# Fitting a minibinder to a strand edge and a greasy helix

A strand edge offers backbone hydrogen bonds, while an oily helix face offers shapes for side chains to fit. How does one small protein satisfy both? That is the problem at this site on a ligand-binding SRPBCC domain-containing protein from Paenibacillus.

The target sequence: MIIVMKSELPISPDVLWNQLKSPAAFQLVASPLLGFKPLGRDRLPEQWSTRAYQLRMYLFKLVPLGTHTISFLAIDDRNKVLSTDESGTIIRTWRHTMSVQAASSGRTAVFQDELHFRNGLLTWPTYIGVYLFFVFRHARMRQLIRSGRLDGLSVH

The 93-residue starting binder: QPPVFSAKFPFKFRGLPFEVEIRFDGDDSDSDAEAAKAVAEELGATVAEFQRRRSDDDDDDDDDDDDSFSFESSGLSRFADFFFRILDRLLDQ

Folding the sequences together gives this model.
Amino acid sequence: MIIVMKSELPISPDVLWNQLKSPAAFQLVASPLLGFKPLGRDRLPEQWSTRAYQLRMYLFKLVPLGTHTISFLAIDDRNKVLSTDESGTIIRTWRHTMSVQAASSGRTAVFQDELHFRNGLLTWPTYIGVYLFFVFRHARMRQLIRSGRLDGLSVH
Amino acid sequence: QPPVFSAKFPFKFRGLPFEVEIRFDGDDSDSDAEAAKAVAEELGATVAEFQRRRSDDDDDDDDDDDDSFSFESSGLSRFADFFFRILDRLLDQ
Repeated sequence: MIIVMKSELPISPDVLWNQLKSPAAFQLVASPLLGFKPLGRDRLPEQWSTRAYQLRMYLFKLVPLGTHTISFLAIDDRNKVLSTDESGTIIRTWRHTMSVQAASSGRTAVFQDELHFRNGLLTWPTYIGVYLFFVFRHARMRQLIRSGRLDGLSVH
Repeated sequence: QPPVFSAKFPFKFRGLPFEVEIRFDGDDSDSDAEAAKAVAEELGATVAEFQRRRSDDDDDDDDDDDDSFSFESSGLSRFADFFFRILDRLLDQ
């Protein structure tokens, strides 16, 4: 089962790609729908590397949803593709691919989320949950871009 | 020749146009393919209804519902609509 969602965002492809490699941007984009905190570590790195990260996940940043492990399989700077395997308390094994392409105008970016469900998880709540999360994620990214908060993350 | 199912639909949420594709290339039972089709159609209908309500603020008569109980299939659509309202509130903060 595959869900693909894409939208055009008012940000350059290079800038968006750098933000996708940022754990701080990941947490900001998921907020306030989902909160993520490192499991057993003080803080996440400034950029993702090709390893596994164990996180605690919270609904509305308050309700604990258990653990979530993100294993970065590939960080392809040339093609601007980020590939992960994700699993956890509420998520069975998911393969997630994020990509950035220049829009036809060359000044904006097409952002794509692609999710492959292993073992055919076909329950209604799973499909709705994934769909709504991707809708939130894309809308939140656009909101943060338009407000200057994604480009101008307070990175000291 | 397992059934191949694909549904593509555009939609717009908070002024952002999306393109969504749902594919099921499973060679499992026909029940899995039928379930995936039902989910994709319900999501598409929910998105279209949500988008129609928010595209502009034309005088929408919300007292015109004659609930004759001829349908029970709208439960998933109402459930998804509720979550879209939650997403709007989260983004309005």

The structures and verdicts here all come from computation, with no binding measured. Each mutant is compared with the template, the leading design at that point, beginning with the starting binder. Mutations always refer to the binder.

## F18L + I86F

What happens when one ring is removed and another added? Phe18, on the binder's second strand, touches target Met5, Val135 and His138; Ile86, on its third helix, touches target Phe60.

Predicted binding holds level, and the template stays. Leu18 loses Val135 but keeps its other partners, while Phe86 still meets Phe60. Both sites may tolerate other hydrophobic shapes, or the effects may cancel.

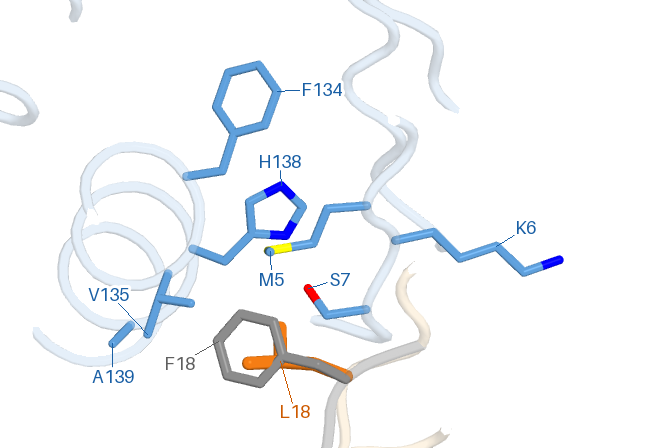
F18L, with the old side chain in gray, the new one in orange, and target residues including Met5, Val135 and His138 in blue. In every panel, a dashed line is a polar contact in that particular model; the text counts only contacts that most of the models share.

## F24Y

Does a hydroxyl matter on Phe24, which rests against target Met1 from the second strand?

It is expected to make little difference and is not adopted. Tyr24 keeps the same partner, suggesting that the shared ring supplies the contact.

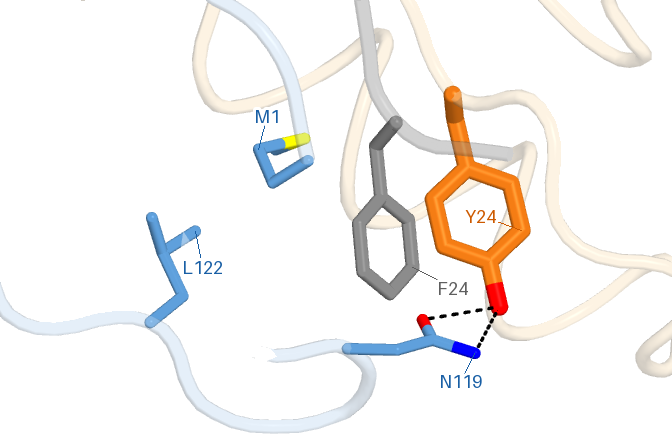
F24Y beside target Met1, Asn119 and Leu122.

## L16V + L76V

How do shorter side chains fare? Leu16, on the second strand, reaches target Ser7, Leu9, His138 and Arg142. Leu76, on the third helix, meets target Trp124 and Ile128.

The pair is expected to hurt. Val16 retains only Arg142 and Val76 only Trp124, and binder Arg14 loses its backbone hydrogen bond to Arg142. Lost reach is a plausible cause at either site.

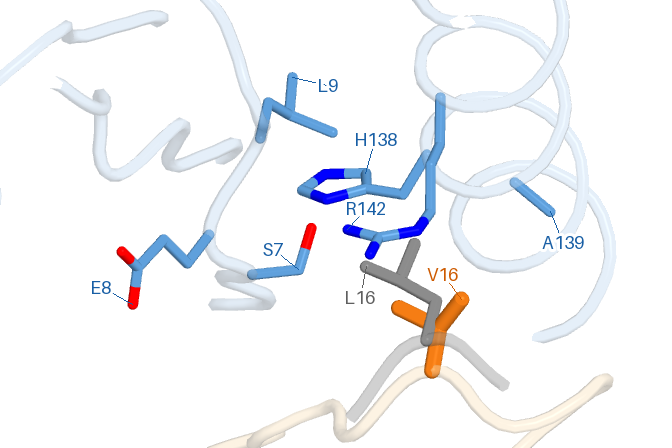
L16V with target Ser7, Leu9, His138 and Arg142.

## R23V + L91Q

What if one site turns oily and another polar? Arg23 pairs its backbone with target Ile2. Leu91, late in the third helix, lies against target Phe136, Ala139 and Arg140, with a backbone hydrogen bond to Gln143.

This mutant is expected to hurt badly, and no reliable complex emerges. Glutamine may suit leucine's largely greasy niche poorly, but its effect cannot be separated from valine's.

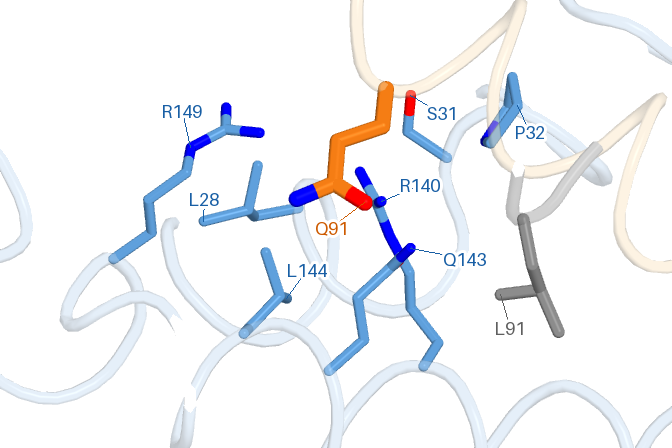
L91Q laid onto the earlier design's pose, near target Pro32, Arg140 and Gln143.

## F11I

Does the first strand need a ring where Phe11 meets target Tyr131 and Val135?

The prediction hardly moves, so the template stands. Ile11 keeps Tyr131 and loses Val135, while binder Ile22 and Leu43 find target Tyr127 and Ile128, respectively. Such rearrangements may offset the loss.

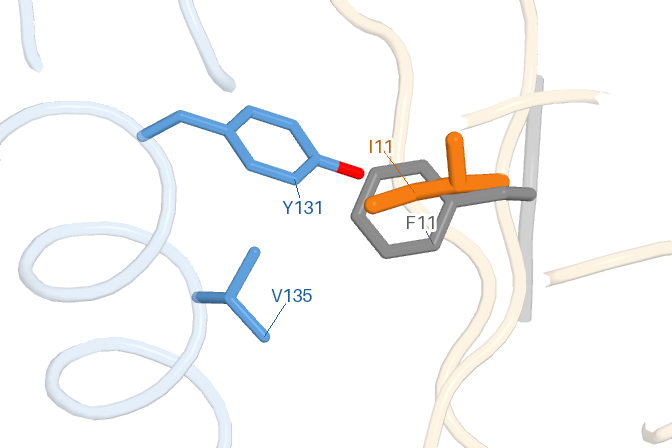
F11I against target Tyr131 and Val135.

## R23Q + A36E

What follows from making the binder more negative? Arg23 lies along target Ile2, and Ala36, on the first helix, touches target Met1.

Neither gain nor loss is expected, and the pair is left behind. Gln23 preserves the backbone pairing and Glu36 still meets Met1, so this pose apparently accommodates both.

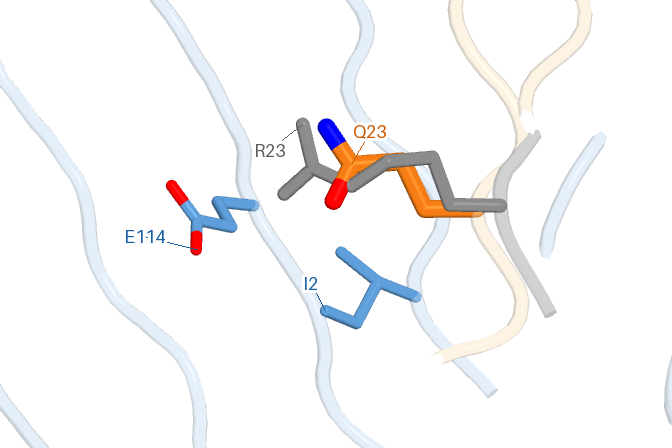
R23Q near target Ile2 and Glu114.

## G15L + F84V

Can a loop gain bulk while a helix sheds it? Gly15 only grazes target Arg142, whereas Phe84, on the third helix, presses against target Tyr131 and Leu132.

A large loss of binding is predicted, with no trustworthy placement of the binder. The loop may need glycine's flexibility, or valine may leave a hollow where the ring was.

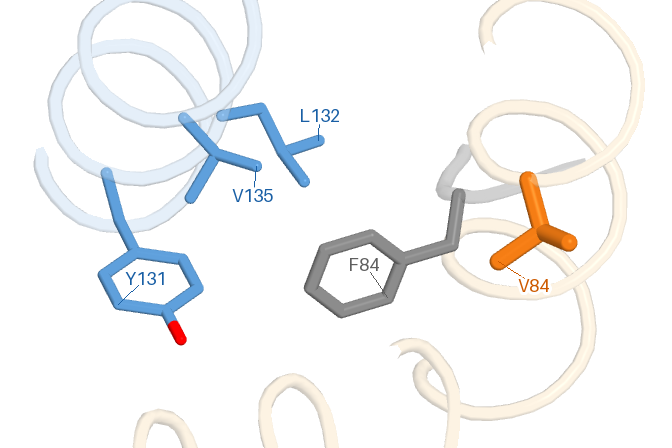
F84V beside target Tyr131, Leu132 and Val135.

## E19D + L90K

How does the interface take a shorter acid and a new lysine? Glu19, on the second strand, forms a salt bridge and a backbone hydrogen bond with target Lys6. Leu90, on the third helix, nestles among target Pro32, Leu33, Phe60 and Phe136.

Together they are expected to hurt, and the binding pose is uncertain. Burying a charge in that oily pocket could be costly, as could shortening the acid.

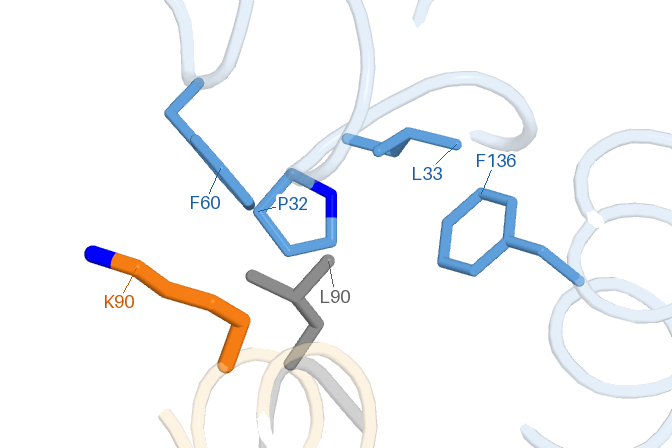
L90K among target Pro32, Leu33, Phe60 and Phe136.

## F18H + E21Y

What do polar rings do on the second strand? Phe18 spans target Met5, Val135 and His138, and Glu21 pairs its backbone with target Val4.

The combination is expected to hurt. Tyr21 keeps the pairing and adds contact with Val4, but His18 leaves the helix residues, touching Met5 and Ser7. Losing that link between target strand and helix may be responsible, though neither mutation is tested alone.

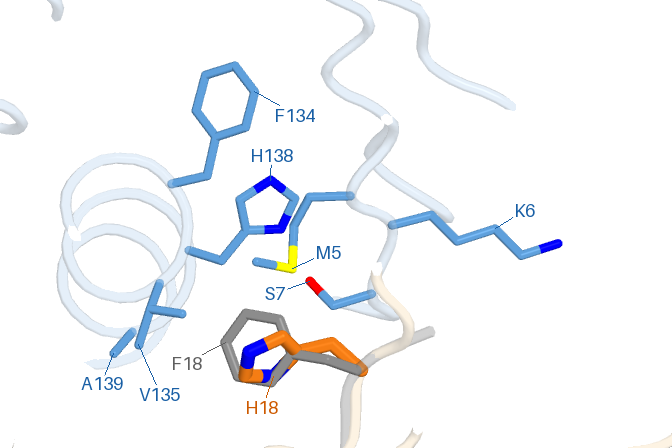
F18H with target Met5, Ser7, Val135 and His138.

## F18M

Can a flexible chain replace the Phe18 ring against target Met5, Val135 and His138?

Methionine is expected to help, and this mutant becomes the template. Met18 keeps those partners and adds target Ala139, while binder Phe11 gains Met5 and Val20 gains target Ile3. An unbranched hydrophobic chain probably follows this groove more closely than phenylalanine or leucine.

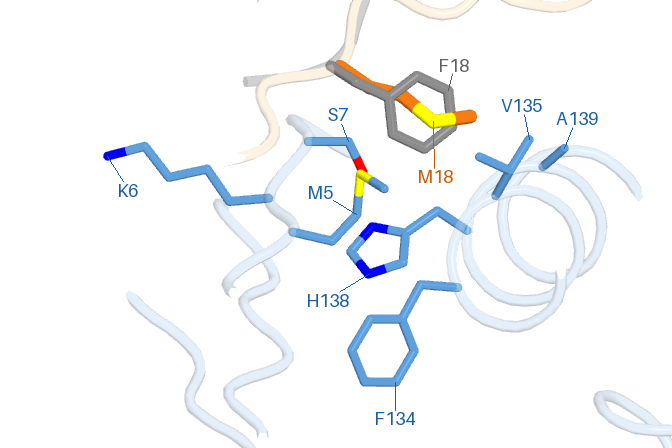
F18M among target Met5, Val135, His138 and Ala139.

## M18P

What about proline where Met18 now joins target Met5 to Val135, His138 and Ala139?

It is expected to hurt severely, leaving no dependable model of the complex. Proline lacks both methionine's reach and a backbone NH, so it likely empties the groove and distorts the strand.

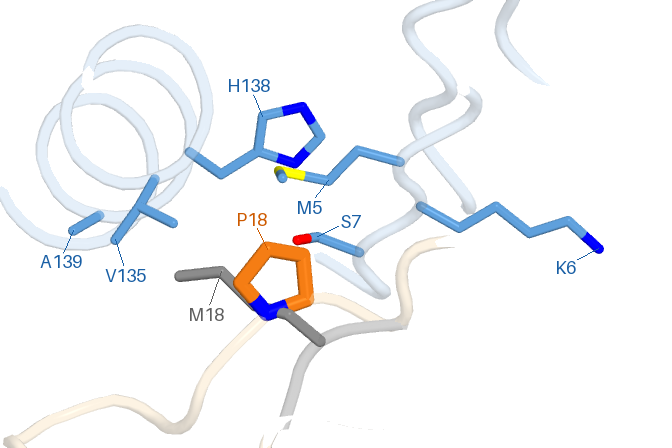
M18P near target Met5, Val135, His138 and Ala139.

## R23L + D28Y

What comes of removing two opposite charges? In this template Arg23 pairs with target Ile2 and also forms a salt bridge with target Glu114. Asp28, in a loop, has no lasting target partner.

The pair is expected to help, and both mutations enter the template. Leu23 gives up the salt bridge but keeps the backbone pairing and contact with Ile2; Tyr28 makes no consistent contact. Leucine may suit its oily neighbor, but the contacts do not explain the gain.

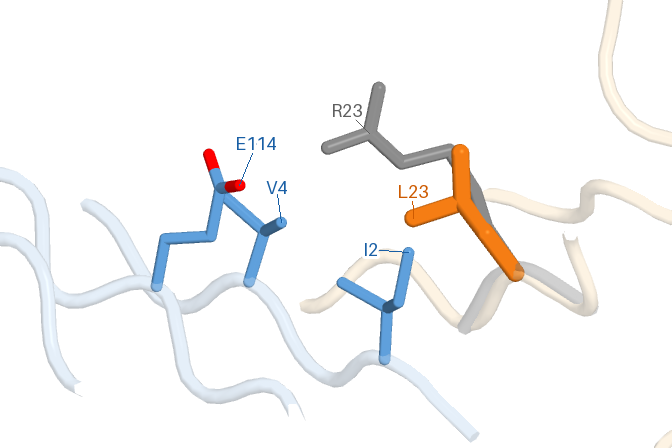
R23L with target Ile2, Val4 and Glu114.

## F13I

Can isoleucine stand in for Phe13, which covers target Val135 and Ala139 from the first strand?

The swap is expected to hurt a great deal. Ile13 only brushes Ala139, the binder shifts, and its Leu16 loses target Ser7 and Leu9. This ring seems to fix the pose in a way that Phe11's does not.

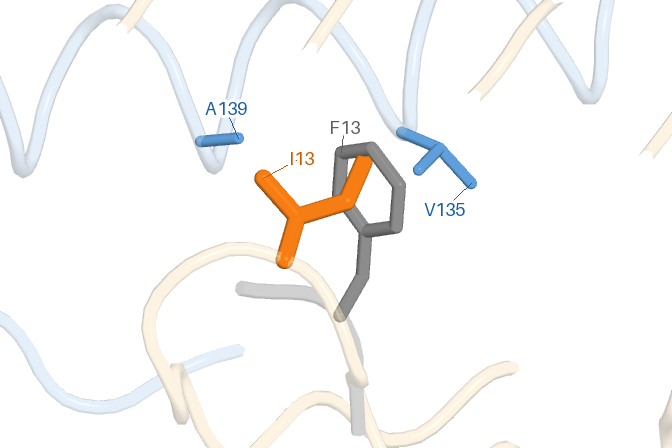
F13I beside target Val135 and Ala139.

## D27V + L87F

How do two more hydrophobic residues fare? Loop residue Asp27 skims target Arg118, and Leu87, on the third helix, touches target Leu33, Leu132 and Phe136.

They are expected to help, and both are carried forward. Val27 has no regular partner, while Phe87 keeps leucine's. Binder Phe79 gains Leu132, and Ala36 gains a backbone hydrogen bond to target Tyr127. The larger ring may fill the pocket better, though the credit belongs to the pair.

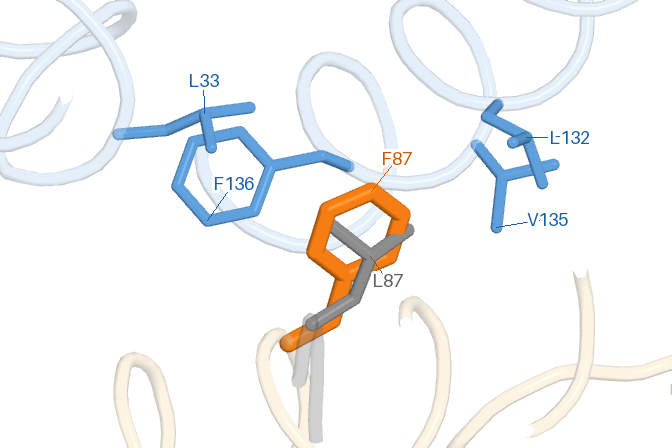
L87F among target Leu33, Leu132, Val135 and Phe136.

## A36E

What does glutamate do here on its own? Ala36 now sits against target Trp124, its backbone bonded to Tyr127.

This time it is expected to hurt sharply. Glu36 loses both contacts and only glances off target Met1, Arg118 and Thr123. Glutamate was tolerated alongside R23Q, when this position faced Met1, so the present fit probably leaves less room for a long, charged chain.

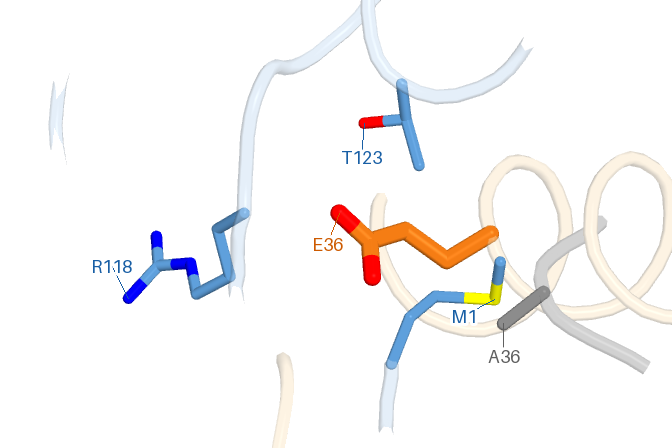
A36E near target Met1, Arg118 and Thr123, with the old binder laid onto the new pose.

## E19D

Does one methylene matter in Glu19, the salt-bridge partner of target Lys6?

Removing it is expected to hurt considerably. Asp19 keeps the backbone hydrogen bond but loses the salt bridge, and binder Met18 and Val20 lose target Ala139 and Ile3, respectively. Aspartate is probably too short, and it also favors strands less.

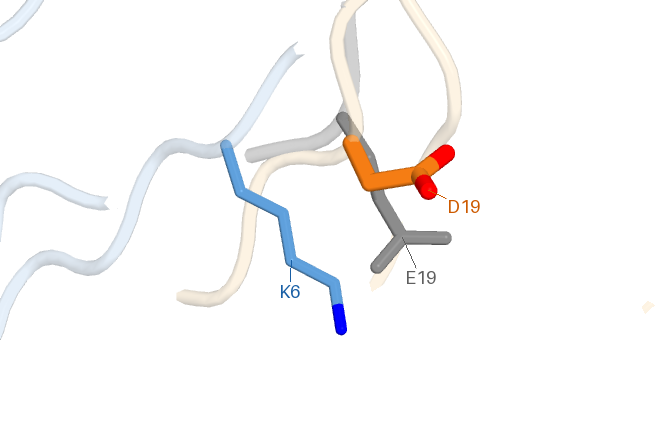
E19D opposite target Lys6.

## M18K

Can lysine, also long and flexible, take Met18's place among target Met5, Val135, His138 and Ala139?

Predicted binding falls steeply. Lys18 loses those contacts and shows only a backbone hydrogen bond to target Lys6. The groove apparently needs a hydrophobic tip as well as flexibility.

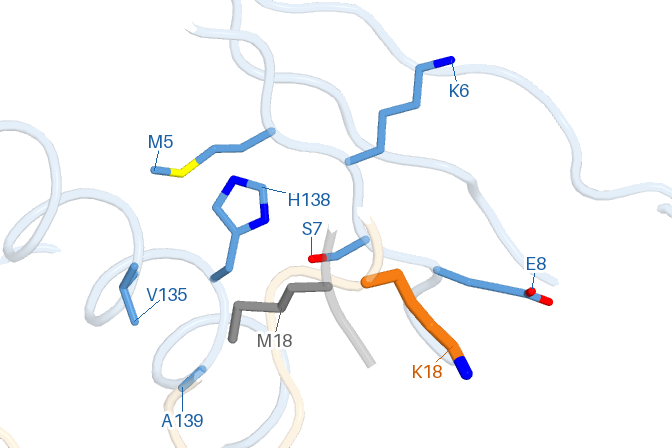
M18K near target Met5, Lys6, Val135 and His138.

## E19D + Q93N

What if the binder's terminal residue is shortened along with the acid? Glu19 bridges to target Lys6, while Gln93 has no settled contact.

The pair is expected to hurt greatly. Asp19 touches Lys6 and keeps the backbone bond, but the salt bridge is gone, and Asn93 finds no partner. Since E19D alone behaves similarly, it is the likely cause.

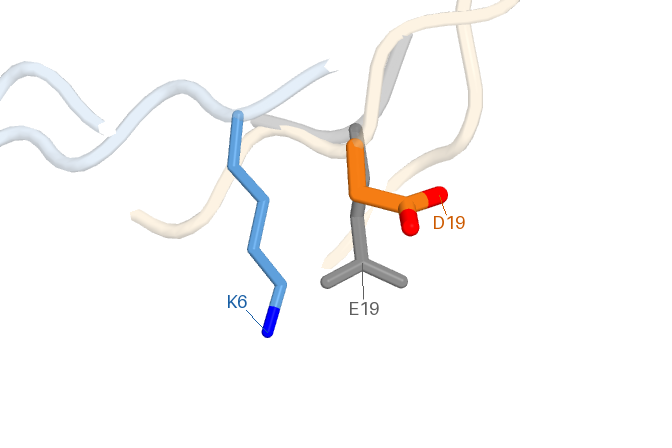
E19D, from the double mutant, beside target Lys6.

## What this target wants

The best design carries F18M + R23L + D27V + D28Y + L87F. It is predicted to bind far better than the starting binder, with a confidently modelled interface.

Its sequence: QPPVFSAKFPFKFRGLPMEVEILFDGVYSDSDAEAAKAVAEELGATVAEFQRRRSDDDDDDDDDDDDSFSFESSGLSRFADFFFRIFDRLLDQ

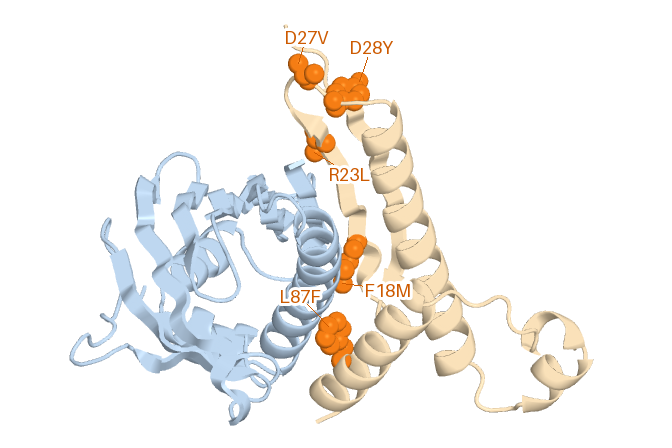
The final complex, with the target in pale blue, the binder in pale orange, and side chains that differ from the start as orange spheres.

The predictions favor a binder strand whose positions 19, 21 and 23 pair with target Lys6, Val4 and Ile2. Position 19 needs glutamate's reach, while 23 can do without a charge. Against the target's helix around Val135 and Ala139, they favor an aromatic ring at binder position 13 and flexible, hydrophobic methionine at 18. Binder positions 11 and 24 are more forgiving, and 36 should stay small when it faces target Trp124.

Evidence from paired mutations is less certain, but supports keeping binder Gly15 and large hydrophobic residues at Leu16, Leu76, Phe84, Phe87, Leu90 and Leu91. The changes to avoid are proline or lysine at 18, a shorter acid at 19, and smaller or polar side chains where the binder meets the target's oily pockets.